Client: Which surface does my binder cover? It is a 78-residue minibinder against a methyltransferase from the Parcubacteria group.

Target: MTIIPYQDYLDGTAKVLQESQTETERYEVEVLGREFIVNPGVFSPKYFEDTAFFAAEVPKLVKPKDDFLEIGSGTGIVLVHTALSGVNKGIGIDISHGAYLNTLANIRKHGLQKKVTVRHGDLYDPLSADEKFDVIFWNTPFGFVDRYNLTVFEKAVFDPGYQATERYIIQGRNHLKPYGRLLIGFSTTLGRFDLLQKFLQQSDFTVRLAAKTASMETHPVFFELFEATPLT

Starting binder: SEEEREKARRELREAFREFLEAMEKLQRSGSAKSRAKRSGSDPEVVEEAAKRVEKSRKEYQKAWRAFLQAFLRLREAQ

Modelled complex:
Amino acid sequence: MTIIPYQDYLDGTAKVLQESQTETERYEVEVLGREFIVNPGVFSPKYFEDTAFFAAEVPKLVKPKDDFLEIGSGTGIVLVHTALSGVNKGIGIDISHGAYLNTLANIRKHGLQKKVTVRHGDLYDPLSADEKFDVIFWNTPFGFVDRYNLTVFEKAVFDPGYQATERYIIQGRNHLKPYGRLLIGFSTTLGRFDLLQKFLQQSDFTVRLAAKTASMETHPVFFELFEATPLT
Amino acid sequence: SEEEREKARRELREAFREFLEAMEKLQRSGSAKSRAKRSGSDPEVVEEAAKRVEKSRKEYQKAWRAFLQAFLRLREAQ
């Protein structure tokens, strides 16, 4: 089992984050032909190249009558693209208060207030037990590490012991409607796919590959969108 | 070997630092473009700001890819 040592990898992160807290104005970025607000002083973990991939692919798996939940909504790029493609209702949840506010800004920017909301909290904690969804999505952090005191930016890439990924799957089953699915963003190149499969099996899911892309042609890092369906 | 693993760790740390710096530059250039647009600057000024954002975005993408490669190399050295 490979674990990236915390001290060697993360020592510089706190200093860069402290320096980046200098005030800047909000700005806009373009993803798949739409503009999104990025709030100053709060870095969204969803600026990565894989976000464009998921913003293109997740909407293909969601129907206009579906209730959709995104865990780790970040700036809201995937949530907004999915809702604009068609949803009955959309909810985003992010553990970062700054990301929650940023998602809210983009919901408003794109005129989605009647169908889409966002909540601040850890995974499913802001939901009541009776809130259920047809599709739940999280672009999971692929990095397996043994440290538990991560910054918000580090949590976008790393999941200590895959504890959050395990909770996403176990608790996610309790928030699915009949015939609902979990969607899982992952990297089999960089992550521990064996652990992901173990969690899915233990929670009685079958899984299929819905989409795949590469970060580059030479020595590619692959990103995948998996669809997990509960066994009946 | 342990020496290969130590080199991979050092490279990953440097790549992550460079990625965070590139992300900060993208944020600064994006803010500058937004400021130019809001202040009603001449189209040429807004276009020049947009070019700087595109340059910063490409540097950000390159740094992100370098980080992913460093991460992969560390996994292979384990």
């Amino acid at each position: 089992m490979t674990i990236i040592p915390y001290q060697d990898y993360l020592d510089g992160t706190a200093k860069v984050l402290q320096e980046s807290q200098t005030e800047t104005e909000r700005y806009e970025v373009e993803v798949l032909g739409r503009e999104f607000i990025v709030n100053p002083g709060v870095f969204s973990p969803k600026y990565f190249e894989d976000t464009a991939f998921f913003a293109a692919e997740v909407p293909k798996l969601v129907k206009p009558k579906d209730d959709f939940l995104e865990i780790g909504s970040g700036t809201g790029i995937v949530l907004v693209h999915t809702a604009l493609s068609g949803v009955n209702k959309g909810i985003g949840i992010d553990i970062s208060h700054g990301a929650y506010l940023n998602t809210l800004a983009n919901i408003r920017k794109h005129g989605l207030q009647k169908k889409v909301t966002v909540r601040h909290g850890d995974l499913y904690d802001p939901l009541s037990a009776d809130e259920k969804f047809d599709v739940i999505f999280w672009n999971t952090p692929f990095g397996f590490v043994d440290r538990y005191n991560l910054t918000v930016f580090e949590k976008a890439v790393f999941d200590p012991g895959y504890q959050a990924t395990e909770r996403y799957i176990i608790q996610g089953r309790n928030h699915l409607k009949p015939y609902g699915r979990l969607l899982i963003g992952f990297s089999t190149t960089l992550g521990r796919f064996d652990l992901l499969q173990k969690f899915l099996q233990q929670s009685d899911f079958t899984v299929r590959l819905a989409a795949k892309t590469a970060s580059m042609e030479t020595h590619p890092v692959f990103f995948e969108l998996f669809e997990a369906t509960p066994l009946t | 070997s342990e020496e290969e693993r130590e080199k991979a760790r050092r490279e990953l740390r440097e790549a992550f630092r460079e990625f965070l710096e590139a992300m900060e530059k993208l944020q600064r250039s994006g803010s500058a473009k937004s400021r130019a647009k809001r202040s009603g600057s001449d189209p040429e000024v807004v276009e020049e700001a947009a070019k700087r954002v595109e340059k910063s975005r490409k540097e950000y993408q390159k740094a992100w890819r370098a980080f992913l490669q460093a991460f992969l190399r560390l996994r292979e050295a384990q």

Consultant: Its two helices lie across the target's N-terminal region and an adjoining hydrophobic surface edged with glutamates. All structures and outcomes here come from computation, with nothing measured at the bench.

Client: Would you expect phenylalanine in place of Gly30 and tyrosine in place of Gln61 to loosen the binder's hold?

Consultant: Yes, the predicted hold loosens. Both original residues only graze the target. Phe30 now rests on target Tyr27, Val29 and Phe48, and Tyr61 on target Glu49, but binder Phe19 and Trp64 lose Phe48. The new contacts may simply displace old ones.

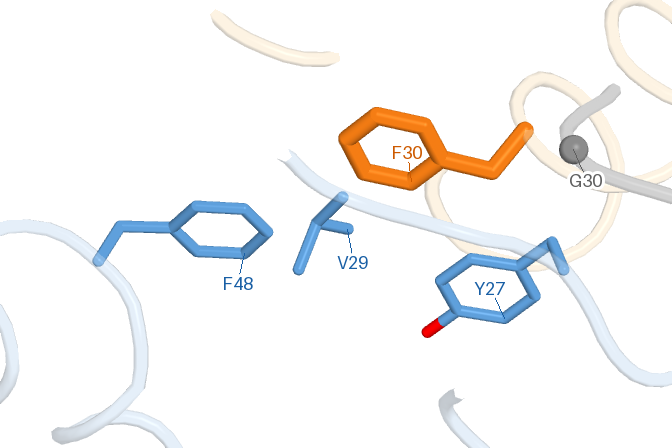
Phenylalanine in place of Gly30 near target Tyr27, Val29 and Phe48, with the old side chain gray, the new orange and the target blue. In every panel, a dashed line is a polar contact in that particular model; only those that persist from model to model count as bonds in the text.

Client: Are glycine in place of Ser34 and alanine in place of Leu68 likely to make it stickier?

Consultant: No, likely far less sticky, and no reliable pose emerges. Trimming these side chains plausibly removes Ser34's support from target Tyr27 and leaves a gap where Leu68 meets target Val221 and Phe223.

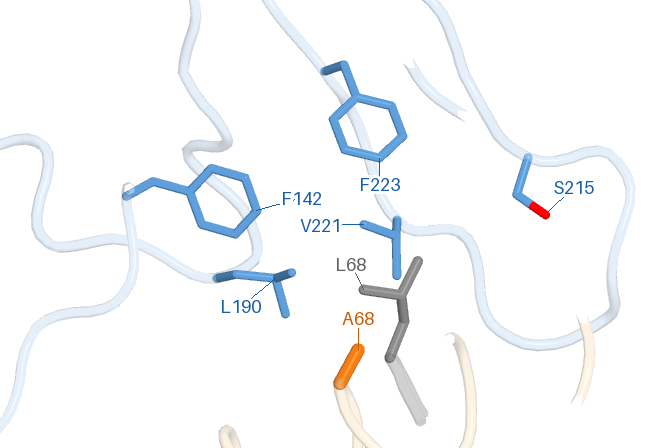
Alanine in place of Leu68, with target Val221 and Phe223.

Client: Claim: phenylalanine in place of Arg13 and leucine in place of Glu24 make a better binder. Agree or disagree?

Consultant: Agree, it is predicted to bind far better and becomes the parent sequence. Position 13 trades a backbone hydrogen bond with target Asp8 for packing against target Tyr9. Position 24 extends its reach from target Ser20 to Val16 and Glu19 as well, while binder Arg28 gains a salt bridge to Glu19. Burying nonpolar surface probably helps, as may removing an acid beside Glu19.

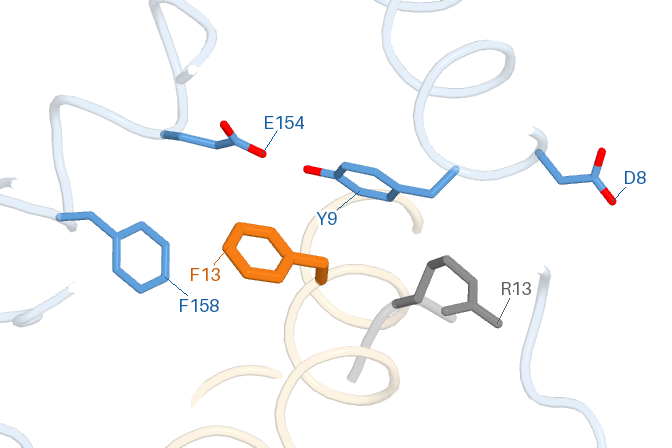
Phenylalanine in place of Arg13, with target Asp8 and Tyr9.

Client: Could valine in place of Glu6 and glutamate in place of Phe19 weaken the interaction?

Consultant: Yes, it likely weakens greatly, leaving no dependable pose. Glu6 has no stable contact, whereas Phe19 lies against target Phe43, so I suspect the charge introduced at that aromatic patch.

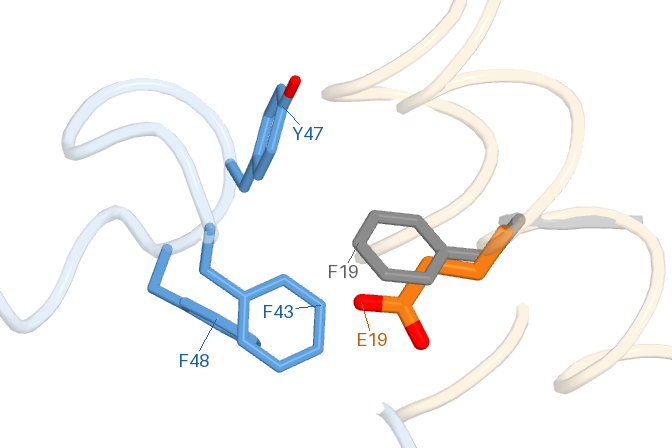
Glutamate in place of Phe19, overlaid near target Phe43, Tyr47 and Phe48.

Client: Could you tell me whether glutamine in place of Phe16 and asparagine in place of Gln27 are likely to hurt?

Consultant: Yes, they likely hurt badly, and the binder shifts. Position 16 gives up packing on target Phe153, Glu154 and Val157 for a hydrogen bond to target Tyr9. The shorter Asn27 keeps target Tyr27 but loses Pro40 and the Gly41 backbone. Either loss could unseat the helix.

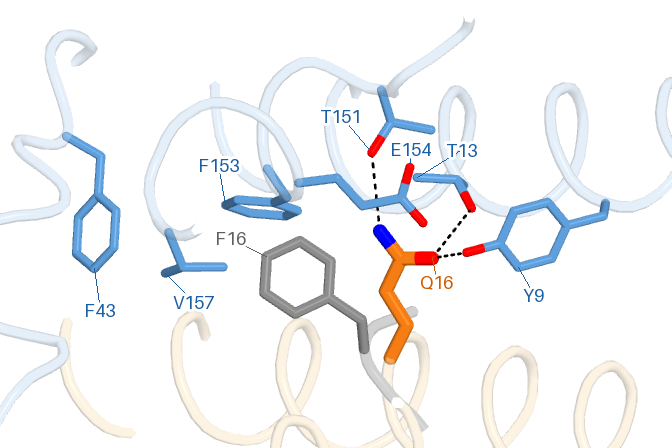
Glutamine in place of Phe16, with target Tyr9, Phe153, Glu154 and Val157.

Client: Would you expect arginine in place of both Ser31 and Gln61 to loosen the hold?

Consultant: Yes, the modelled hold loosens sharply. Arg31 exchanges serine's hydrogen bond to target Glu23 for a salt bridge but stops packing on target Glu25. Arg61 loses glutamine's hydrogen bond to target Glu49. Complementary charge apparently cannot make up for a poorer fit.

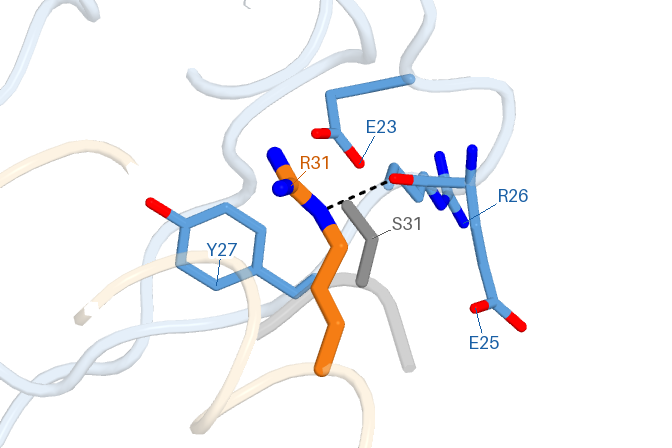
Arginine in place of Ser31, with target Glu23, Glu25 and Tyr27.

Client: Are lysine in place of Arg9 and proline in place of Arg35 likely to make it stickier?

Consultant: No, likely much less sticky, with a shifted pose. Neither residue at position 9 makes steady contact. Pro35 forfeits arginine's salt bridge to target Glu23 and packing on Glu25, and may distort the helix, since binder Ser31 and Arg38 also lose Glu25.

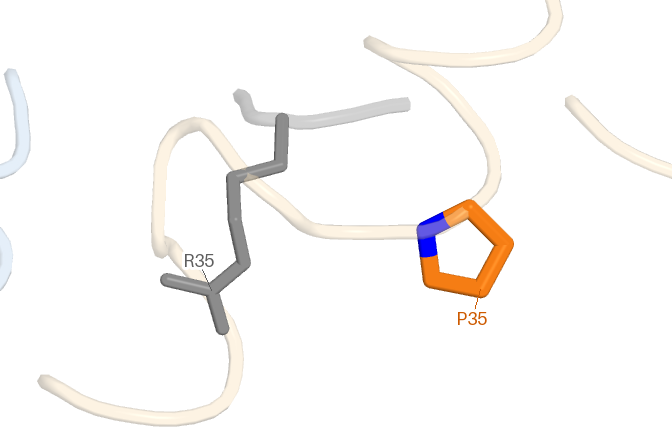
Proline in place of Arg35 in overlaid binders, with no target residue near enough to draw.

Client: Claim: phenylalanine in place of both Leu68 and Leu72 improves binding. Agree or disagree?

Consultant: Disagree; predicted binding is far worse. Phe68 keeps target Phe223 but swaps Met216 for Leu190, and Phe72 settles on target Thr189, which leucine only brushes. Binder Gln69 and Arg75 lose hydrogen bonds to the target backbone, suggesting that the rings crowd the second helix.

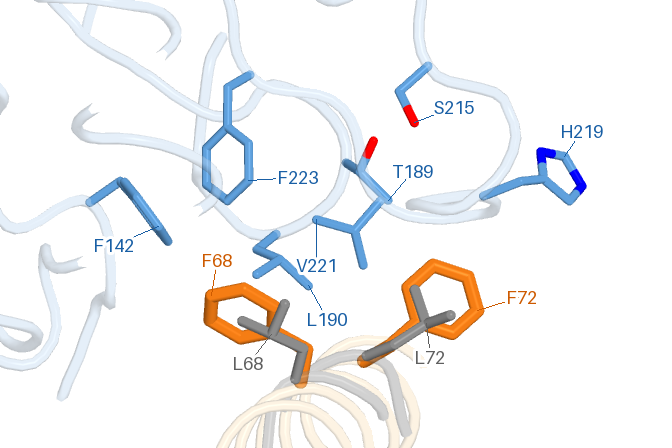
Phenylalanine in place of Leu68 and Leu72, with target Thr189, Leu190 and Phe223.

Client: Could leucine in place of Glu11 and arginine in place of Glu21 weaken the interaction?

Consultant: Yes, it likely weakens. Position 11 stays without a steady partner, and Arg21 firms up a faint contact with target Val16. Elsewhere contacts come and go, with binder Arg28 losing its salt bridge, but they offer no clear explanation.

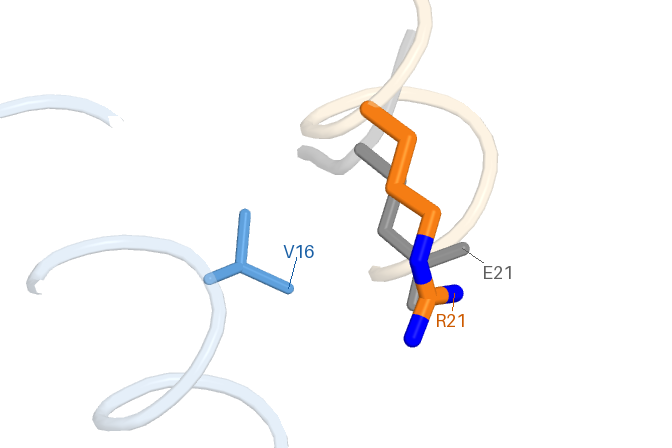
Arginine in place of Glu21, with target Val16.

Client: Are lysine in place of Arg10 and proline in place of Arg35 likely to hurt?

Consultant: Yes, they likely hurt severely. Position 10 loses target Ile3 and only skims Ile4. Pro35 again makes no steady contact, the pose moves, and binder Ser31 and Arg38 release target Glu25. The repetition points toward proline.

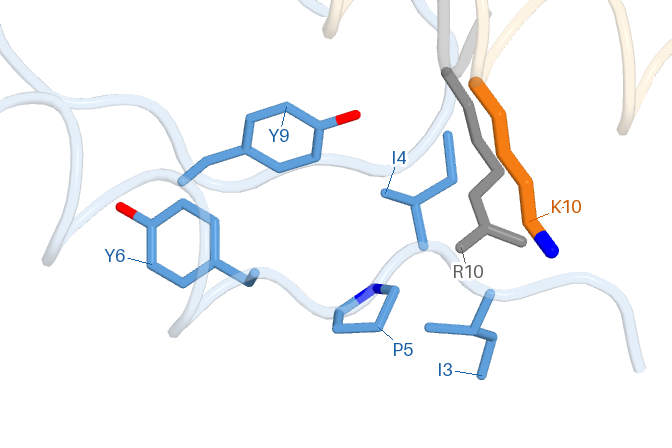
Lysine in place of Arg10, with target Ile3 and Ile4.

Client: Would you expect valine in place of Leu24 and tyrosine in place of Leu68 to loosen the hold?

Consultant: Yes, it is expected to loosen considerably. Val24 keeps target Ser20 but loses Val16 and Glu19. Tyr68 drops target Met216 and adds Phe142, Leu190 and Val221, yet binder Arg75 again loses its bond to the Leu190 backbone. Leucine's size may suit both sites.

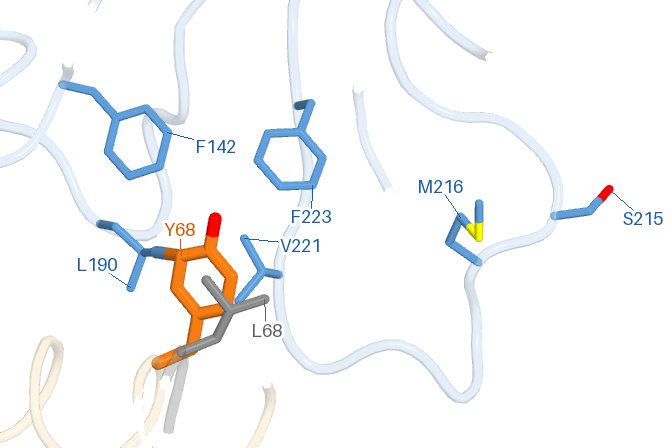
Tyrosine in place of Leu68, with target Phe142, Leu190, Val221 and Phe223.

Client: Are glutamine in place of Glu6 and tyrosine in place of Gly30 likely to make it stickier?

Consultant: Yes, likely stickier, and this variant becomes the parent sequence. Position 6 still has no stable contact. Tyr30 covers target Tyr27 and Val29, which glycine leaves largely bare, and binder Ser34 gains a hydrogen bond to target Glu25. Unlike the earlier Phe30, it does not pack on target Phe48. That might matter, but the parent sequence and accompanying edit differ too.

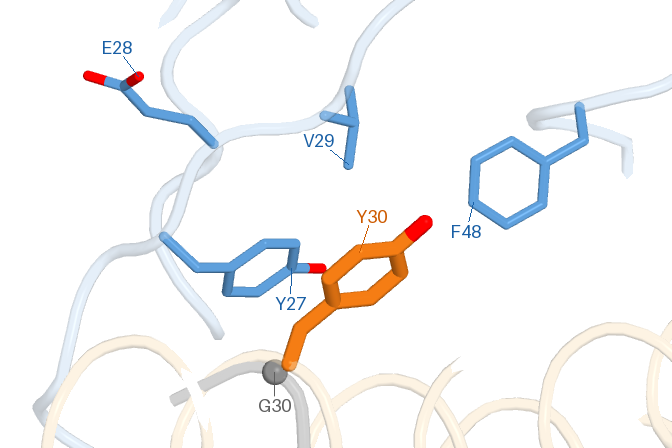
Tyrosine in place of Gly30, with target Tyr27, Val29 and Phe48.

Client: Claim: arginine in place of Phe13 and methionine in place of Phe71 make a better binder. Agree or disagree?

Consultant: Disagree; it is predicted to bind worse. Arg13 keeps target Tyr9 and forms a salt bridge with Asp8, but loses Tyr6. Met71 retains target Phe142, Phe158 and Leu190, exchanging Gly143 for Val157. Flat rings may fit these aromatic surroundings better than flexible chains.

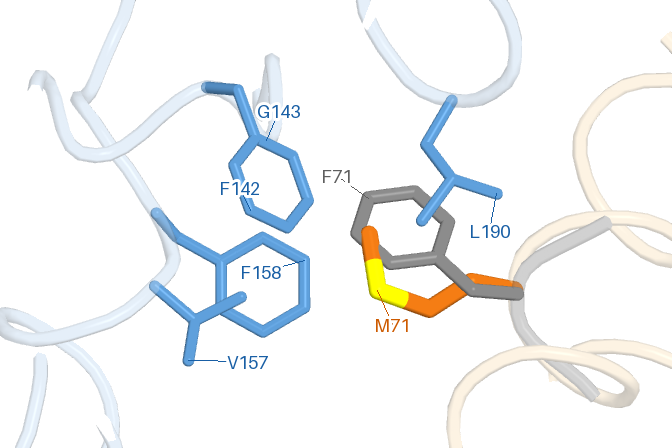
Methionine in place of Phe71, with target Phe142, Gly143, Val157, Phe158 and Leu190.

Client: Could leucine in place of Met23 and threonine in place of Ser34 weaken the interaction?

Consultant: Yes, it likely weakens. Leu23 keeps target Phe43 and Phe153 but loses Ser44. Thr34 gives up serine's hydrogen bonds to target Glu25 and the Arg26 backbone, perhaps because its extra methyl group fits poorly.

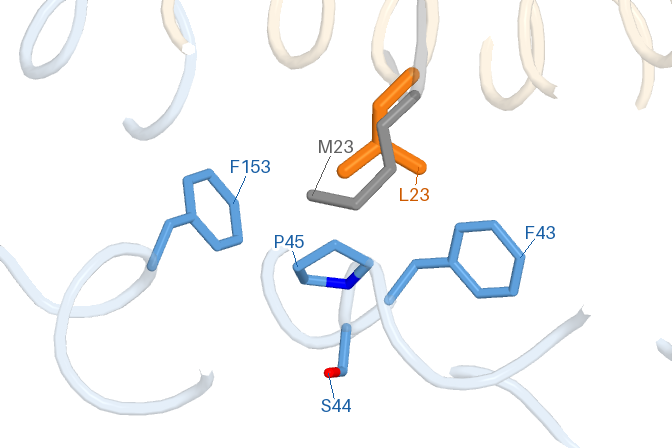
Leucine in place of Met23, with target Phe43, Ser44 and Phe153.

Client: Can you say whether serine in place of Arg17 and asparagine in place of Gln27 are likely to hurt?

Consultant: Yes, they likely hurt. Ser17 loses arginine's contact with target Gly12 and hardly reaches Tyr9. Asn27 hydrogen-bonds to target Tyr27 instead of the Pro40 backbone. Both replacements may be too short.

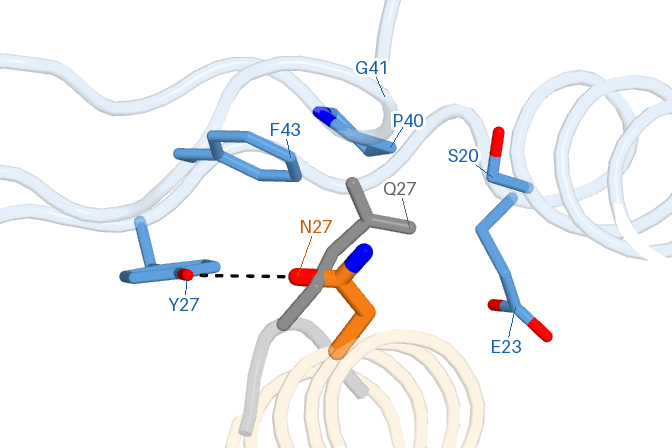
Asparagine in place of Gln27, with target Tyr27, Pro40 and Gly41.

Client: Which design comes out best, and what does this target want?

Consultant: The variant carrying Gln6, Phe13, Leu24 and Tyr30 is predicted to bind far better than the start: SEEERQKARRELFEAFREFLEAMLKLQRSYSAKSRAKRSGSDPEVVEEAAKRVEKSRKEYQKAWRAFLQAFLRLREAQ

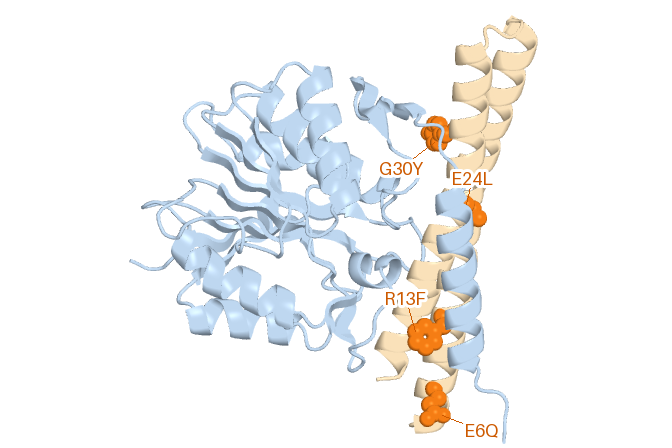
The final complex, with the target pale blue, the binder pale orange and the changed side chains as orange spheres.

Consultant: Every edit comes paired, so individual roles are inferred. Along the first helix, the predictions favor phenylalanines at 13, 16 and 19 against target Tyr9, Phe153 and Pro45, methionine at 23 against Phe43, leucine at 24 against Val16, and tyrosine at 30 over Tyr27 and Val29. Polar positions need the right reach: glutamine at 27 for the target's Pro40 backbone, serines at 31 and 34 beside Glu25, and arginines at 28, 35 and 38 for Glu19, Glu23 and Glu25. On the second helix, they favor leucine at 68 against target Val221 and Phe223, and phenylalanine at 71 among Phe142, Phe158 and Leu190.

They disfavor proline at 35, polar replacements at 16 or 19, asparagine at 27, tyrosine or arginine at 61, and alanine or an aromatic ring at 68.